Q: The target is a thioredoxin family protein from the Bacteroidota/Chlorobiota group: MRFGVIPDNADARMTAARPVLLEFSTGWCGSCQTVDAVIRAWAEQEGRYFDVVRIDAEAYPAVTKIHHVYSVPTLILFQSGVECWRHSGVLTVRELREALRPYSTGKQKS

The starting design is an 87-residue minibinder: GEEFESEEEEIKAILKRLIKYLDEGDYDKFLDALKEFAKRHPDYASFPYFIIKQFKKALESGDKELIEELRKEAKEFIEELLKELSQ

Predicted starting complex, target first:
């Protein structure tokens, strides 16, 4: 995980915190490796507007339980403490991009 | 010098205080420090908001075992983040 680049706030009304994409994962999960690659590919173009945090569900069972994550991989998007979207299982870069596009401040990159 | 800090250095200091409050089990101070983190660093506020939500859910549940597990997990998570920022 890393703190991202400070976003360009082109709309004066938009001062919202950067959304956080959580990936619940384990080290023994082939589907998780696939989603890891999808997130990396997606982040190369969209990552400056999101914080990405990978959570090892075996190392962090309490966090996993609180968020009602019952299988891995599971992706959850948070913005300002509110869960906005979630997906369990494998997905493509296109699917991830389409799902997260409404939450990106950089859809029209300047 | 004391006011030459980048935003990154200020965040590191906040993370160290959060660890201290978790060690003490002082959840009121812990949550207050997270709120101040969000106010002082709005571009990074999703991190403290995420942690606040977890702890509020656990504390409201009254489940002492869950609260203790979350305390340990939050500390480990914050320590890993502090380690990454120190690289």
């Amino acid at each position: 995980m890393r703190f991202g680049v400070i976003p360009d706030n082109a709309d004066a009304r938009m001062t919202a915190a950067r959304p956080v994409l959580l990936e619940f994962s384990t080290g023994w999960c082939g589907s998780c490796q696939t989603v890891d690659a999808v997130i990396r590919a997606w982040a190369e173009q969209e990552g400056r507007y999101f914080d990405v945090v990978r959570i090892d569900a075996e190392a962090y069972p309490a966090v996993t339980k609180i968020h009602h994550v019952y299988s891995v991989p599971t992706l959850i998007l948070f913005q300002s403490g509110v869960e906005c979207w979630r997906h369990s299982g494998v997905l493509t870069v296109r699917e991830l991009r389409e799902a997260l596009r409404p939450y990106s401040t950089g859809k029209q990159k300047s | 010098g004391e006011e030459f800090e980048s935003e990154e250095e200020e965040i590191k200091a906040i993370l160290k205080r959060l660890i201290k409050y978790l060690d003490e089990g002082d959840y009121d101070k812990f949550l207050d420090a997270l709120k101040e983190f969000a106010k002082r660093h709005p571009d990074y506020a999703s991190f403290p908001y995420f942690i606040i939500k977890q702890f509020k859910k656990a504390l409201e549940s009254g489940d002492k075992e869950l609260i203790e597990e979350l305390r340990k997990e939050a500390k480990e998570f914050i320590e890993e983040l502090l380690k990454e920022l120190s690289q």

Where do they meet?

A: Binder helices 3 and 4 cover target residues Y60 to V63, I66 and H67, along with L22, F78 and loop residues R18, S80 and G81. Every structure and outcome here is computed, not measured. Each trial mutates the best binder so far, called the reference.

Q: Are A to D at position 58 and L to I at position 66 worth making?

A: Probably not; binding is predicted to fall. Binder L66 rests against target A62 and I66, and binder A58 grazes that same isoleucine. Reshaping this hydrophobic contact or putting a charge beside it could hurt, but the variant cannot be placed reliably.

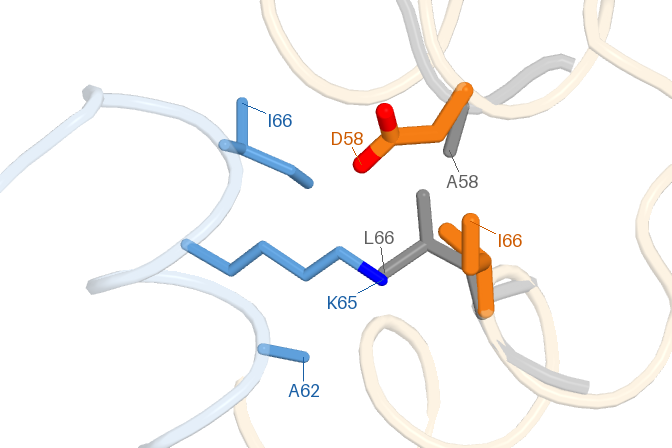
Binder A to D at position 58 and L to I at position 66, overlaid on the reference pose near target A62, K65 and I66, with old side chains gray, new ones orange and target residues blue. These views use one predicted model apiece and draw its polar contacts as dashes; only those that persist from model to model count as bonds in the text.

Q: Do E to A at position 7 and Q to E at position 54 make a stronger binder?

A: No, it is predicted to be weaker. Binder E7 has no lasting contact, while Q54 lies against target V63 and H67. Partly burying a carboxylate there may be costly, though the new pose is uncertain.

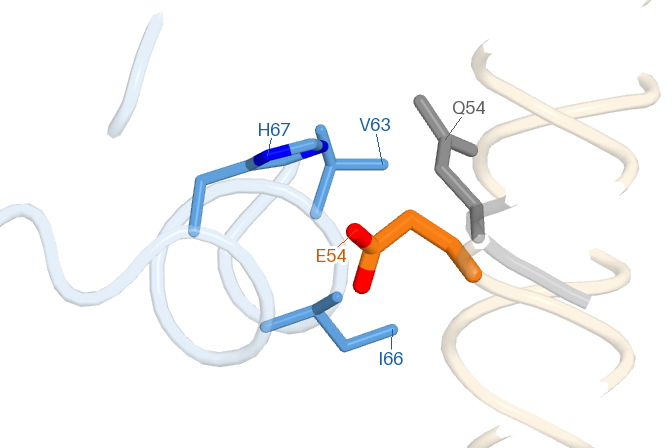
Binder Q to E at position 54, overlaid on the reference pose near target V63, I66 and H67.

Q: Is D to Y at position 43 with S to F at position 46 neutral?

A: No, it is modelled as detrimental. Binder S46 hydrogen-bonds to the backbone of target R18, which a phenylalanine side chain cannot do. Binder loop residue D43 has no steady partner. Without a dependable pose, either mutation could be responsible.

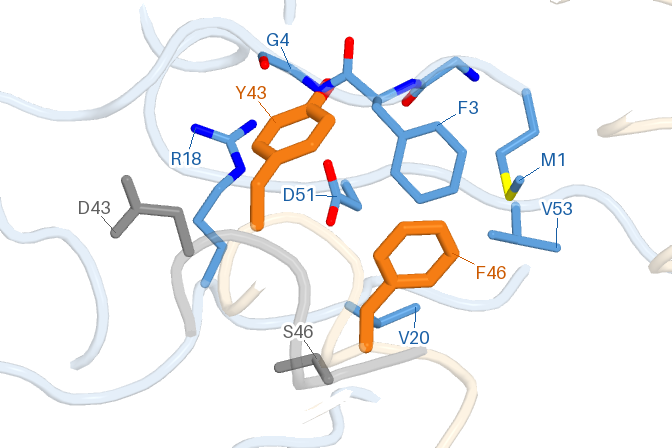
Binder D to Y at position 43 and S to F at position 46, overlaid on the reference pose near target F3, R18 and V20.

Q: What is the impact of D to Y at position 43 with F to I at position 50?

A: Predicted binding decreases, and the pose is unresolved. Binder F50 sits against target L22 and F78, so a smaller side chain might leave a gap. But the tyrosine is shared with the previous trial and is just as suspect.

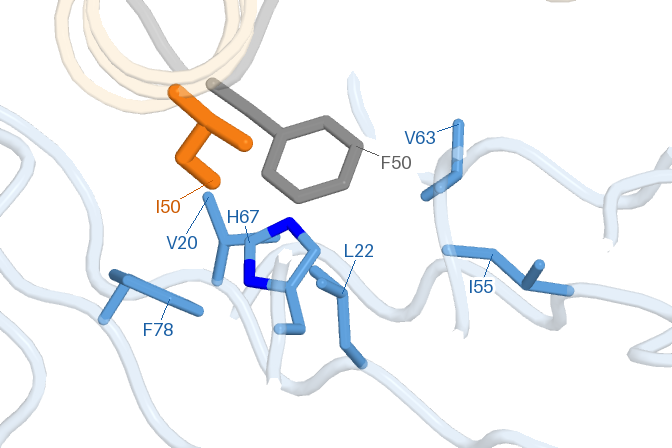
Binder F to I at position 50, near target V20, L22 and F78.

Q: Would F to A at position 47 and K to T at position 53 be worthwhile?

A: Not for binding; no change is expected. Neither residue at binder position 47 holds a contact. Binder K53 touches target F78 and bonds to the G81 backbone, whereas threonine only brushes G81. Binder Y49 also leaves target S80. These contacts seem dispensable here.

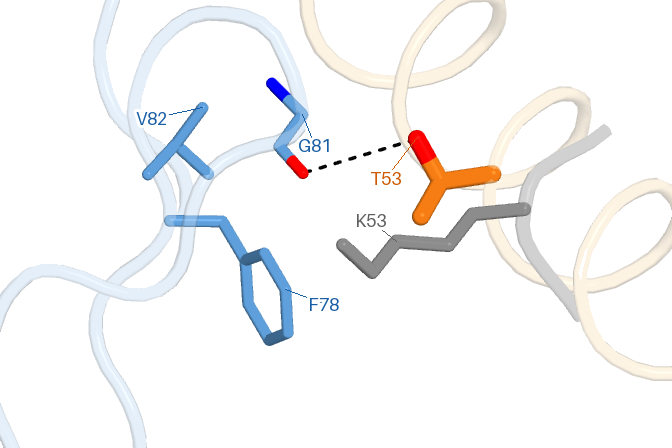
Binder K to T at position 53, near target F78, G81 and V82.

Q: Does A to I at position 45 with Q to E at position 54 beat the reference?

A: No, it is computed to be weaker, with no trustworthy pose. Binder A45 only skims target A17. A second loss involving E54 suggests that the surface at target V63 and H67 dislikes negative charge, although neither trial isolates it.

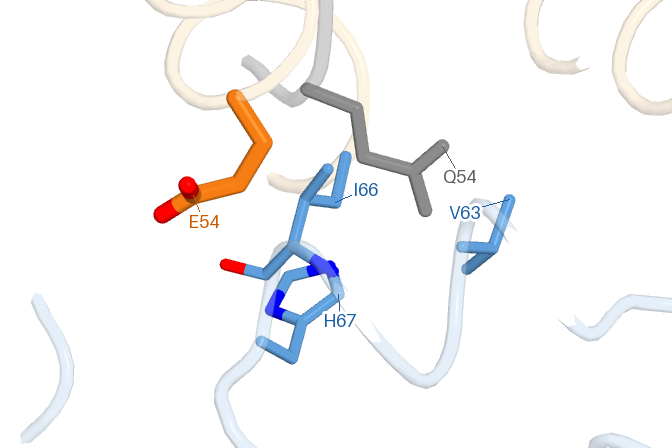
Binder Q to E at position 54, near target V63, I66 and H67.

Q: Are Q to M at position 54 and E to Q at position 69 neutral together?

A: No, a large benefit is predicted, and this becomes the reference. Binder M54 keeps target V63 and H67 and adds I66, plausibly because a flexible, nonpolar chain suits that patch. Binder Q69 settles against target A62, which glutamate hardly reaches. Elsewhere, binder F47 gains target F3, and binder L70 gains target A62. The two mutations share the credit.

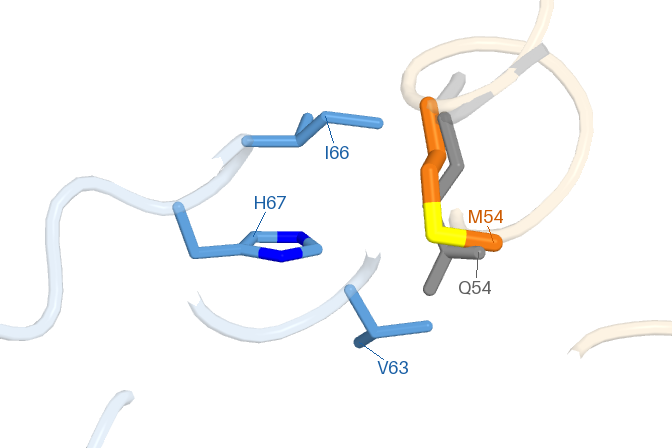
Binder Q to M at position 54, near target V63, I66 and H67.

Q: How do D to K at position 43 and M to N at position 54 affect binding?

A: It is expected to weaken. Binder N54 hydrogen-bonds to target H67 but gives up methionine's packing across V63, I66 and H67. Binder K43 loses aspartate's faint contact with target P7 and R13, while binder K53 regains target F78. The polar bond may be a poor trade for nonpolar coverage.

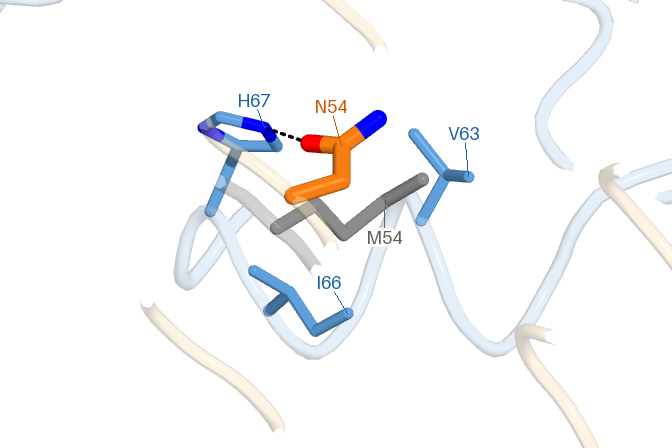
Binder M to N at position 54, near target V63, I66 and H67.

Q: Is it worth trying E to N at position 3 and F to Y at position 4?

A: Not for binding, which is predicted to hold level. Both binder loop positions lack steady target contacts before and after. The pose shifts, with binder E76 gaining target Y60 and binder F47 losing target F3.

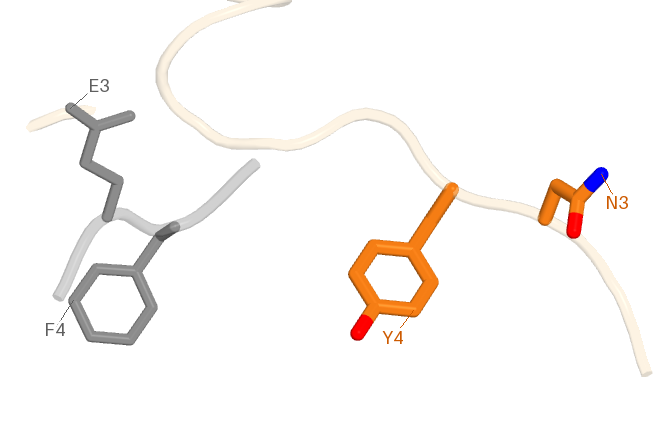
Binder E to N at position 3 and F to Y at position 4, with the reference overlaid on the new pose.

Q: Is the variant with G to D at position 1 and K to R at position 53 stronger?

A: No, it is modelled as equivalent. Binder position 1 stays out of the interface. Binder R53 keeps lysine's contact with target G81 and adds a hydrogen bond to its backbone, perhaps worth little where water competes for it.

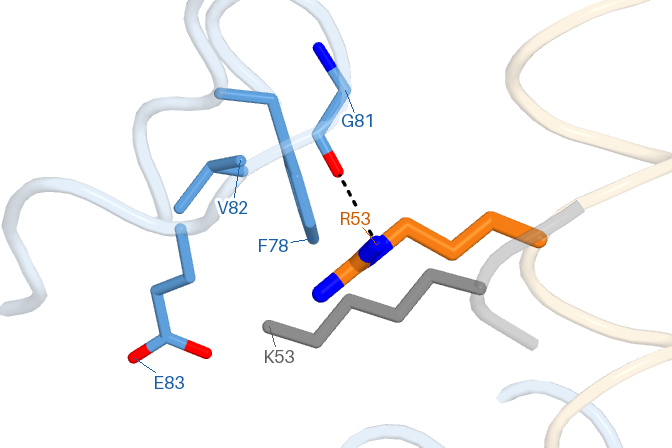
Binder K to R at position 53, near target F78, G81 and V82.

Q: Is D to E at position 43 with A to Q at position 45 a neutral change?

A: No, it is predicted to be detrimental. Binder E43 leans on target R13 and binder Q45 on target A16, where the shorter originals make only glancing contacts. The contacts do not explain the loss.

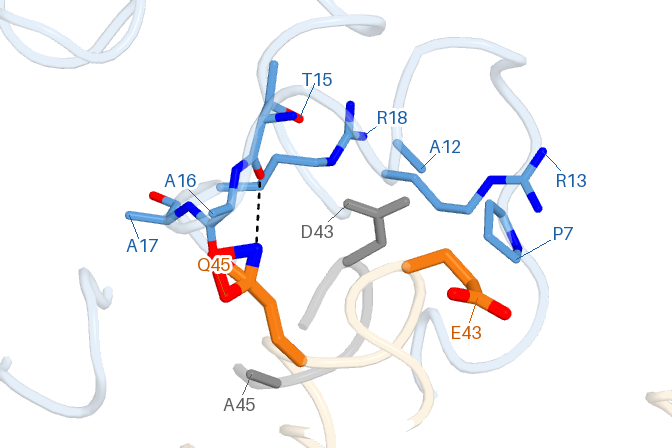
Binder D to E at position 43 and A to Q at position 45, near target R13, A16 and A17.

Q: What does D to E at position 43 with L to M at position 81 do?

A: Computed binding is unaffected. Binder E43 has no stable partner here, and binder positions 81 and 47 both lose target F3, which appears unimportant. Since E43 is tolerated, Q45 is the likelier cause of the previous loss.

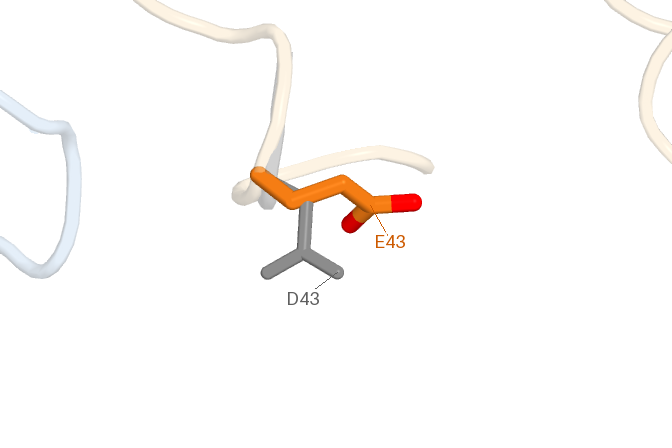
Binder D to E at position 43, with the reference overlaid on the new pose.

Q: Are S to M at position 46 and L to F at position 85 worth it?

A: Probably not; predicted binding falls sharply, leaving no clear pose. Binder L85 has no regular target contact, so suspicion rests on position 46. Methionine, like phenylalanine earlier, adds bulk and cannot replace serine's hydrogen bond to the target R18 backbone.

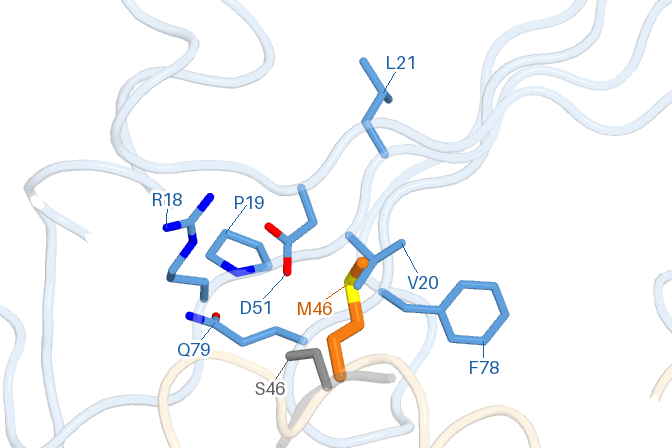
Binder S to M at position 46, overlaid on the reference pose near target R18, V20 and Q79.

Q: Do S to N at position 46 and F to I at position 50 give a stronger binder?

A: Yes, it is predicted to be far stronger, and it becomes the reference. Binder N46 keeps the bond to the target R18 backbone, adds bonds to the S80 and G81 backbones, and nestles against V20 and Q79. An amide can both donate and accept hydrogen bonds, which likely helps it bridge these loops. Binder position 50 trades target L22 and H67 for V20 and F78, and binder Y44 gains target R18. Isoleucine also appears in an earlier loss, so its own contribution is unclear.

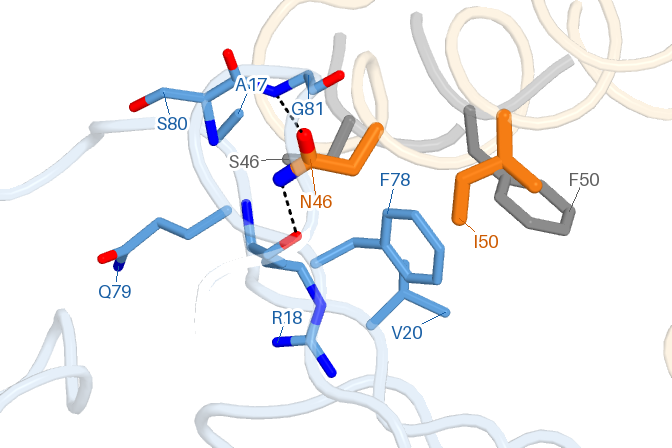
Binder S to N at position 46 and F to I at position 50, near target R18, V20 and F78 to G81.

Q: Is K to R at position 20 with F to R at position 47 neutral?

A: No, it is modelled as strongly detrimental. Binder K20 lies outside the interface, and F47 just brushes target V20. Alanine at 47 is tolerated in the starting design, so arginine's charge or length may matter more than the missing ring. No reliable pose confirms this.

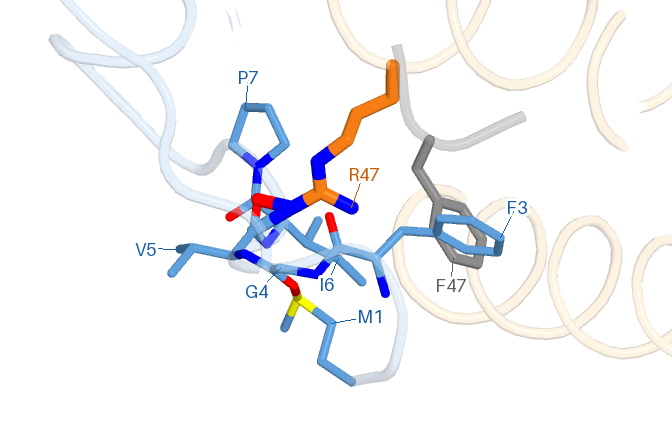
Binder F to R at position 47, near target F3, V5 and I6.

Q: What is the effect of A to E at position 45 and F to W at position 47?

A: Predicted binding drops steeply and the pose moves. Binder position 45 goes from grazing target A17 to lying on I6 and P7, while binder W47 finds no steady partner. Binder D43 and Y44 lose target R18, and binder N46 loses its bond to target G81. New contacts from binder L66 to target I66 and binder F77 to target F3 apparently cannot compensate.

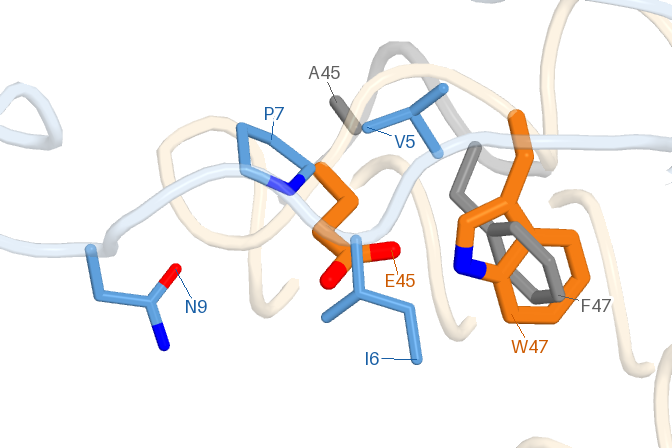
Binder A to E at position 45 and F to W at position 47 near target I6 and P7, with the reference overlaid on the new pose.

Q: Would K to A at position 53 and E to H at position 73 pay off?

A: Probably not; a large loss of binding is predicted, with the pose uncertain. Binder K53 scarcely touches target G81 and V82, and other replacements there are tolerated. Binder E73 lies against target Y60, P61 and A62 and bonds to the A62 and V63 backbones. A carboxylate suits the exposed NH groups at the start of a helix, so losing it is the likelier cause.

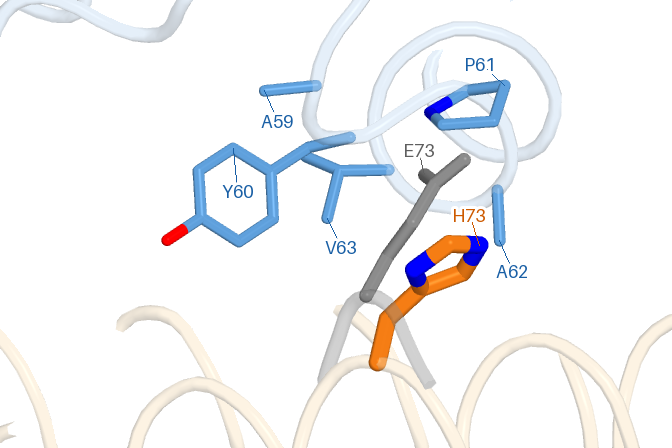
Binder E to H at position 73, near target Y60, P61, A62 and V63.

Q: Which design is best overall?

A: The one carrying S to N at position 46, F to I at position 50, Q to M at position 54 and E to Q at position 69. It has a confidently modelled interface and is predicted to bind far better than the start: GEEFESEEEEIKAILKRLIKYLDEGDYDKFLDALKEFAKRHPDYANFPYIIIKMFKKALESGDKELIEQLRKEAKEFIEELLKELSQ

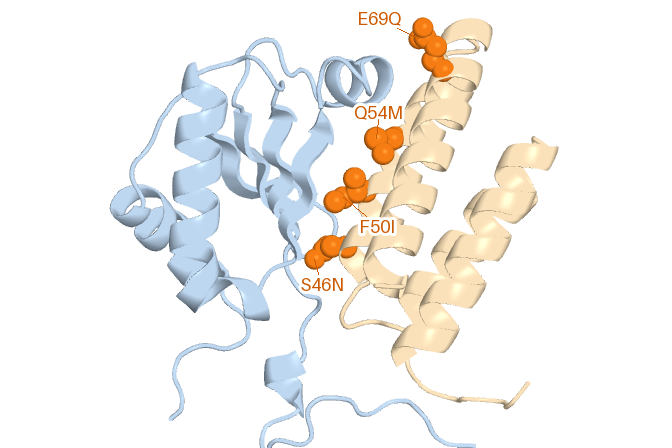
The final complex, with the target pale blue, the binder pale orange and side chains that differ from the start as orange spheres.

Q: What does this target want from a binder?

A: The predictions favor a nonpolar center between two polar anchors. One anchor is a compact amide, binder N46, bonding to the backbone of target R18, S80 and G81, with binder D43 and Y44 also holding R18. The other is a carboxylate, binder E73, at the backbone of target A62 and V63.

Between them, the favored design sets aliphatic binder I50 on target V20 and F78, and flexible, nonpolar binder M54 on target V63, I66 and H67. Neutral binder Q69 meets target A62, binder L70 meets target I66, and binder E76 and F77 cover target Y60.

The predictions disfavor bulky hydrophobic residues at binder position 46, glutamate or asparagine at 54, larger residues at 45, arginine or tryptophan at 47, and histidine at 73. Because the mutations come in pairs, each single-position preference remains an inference.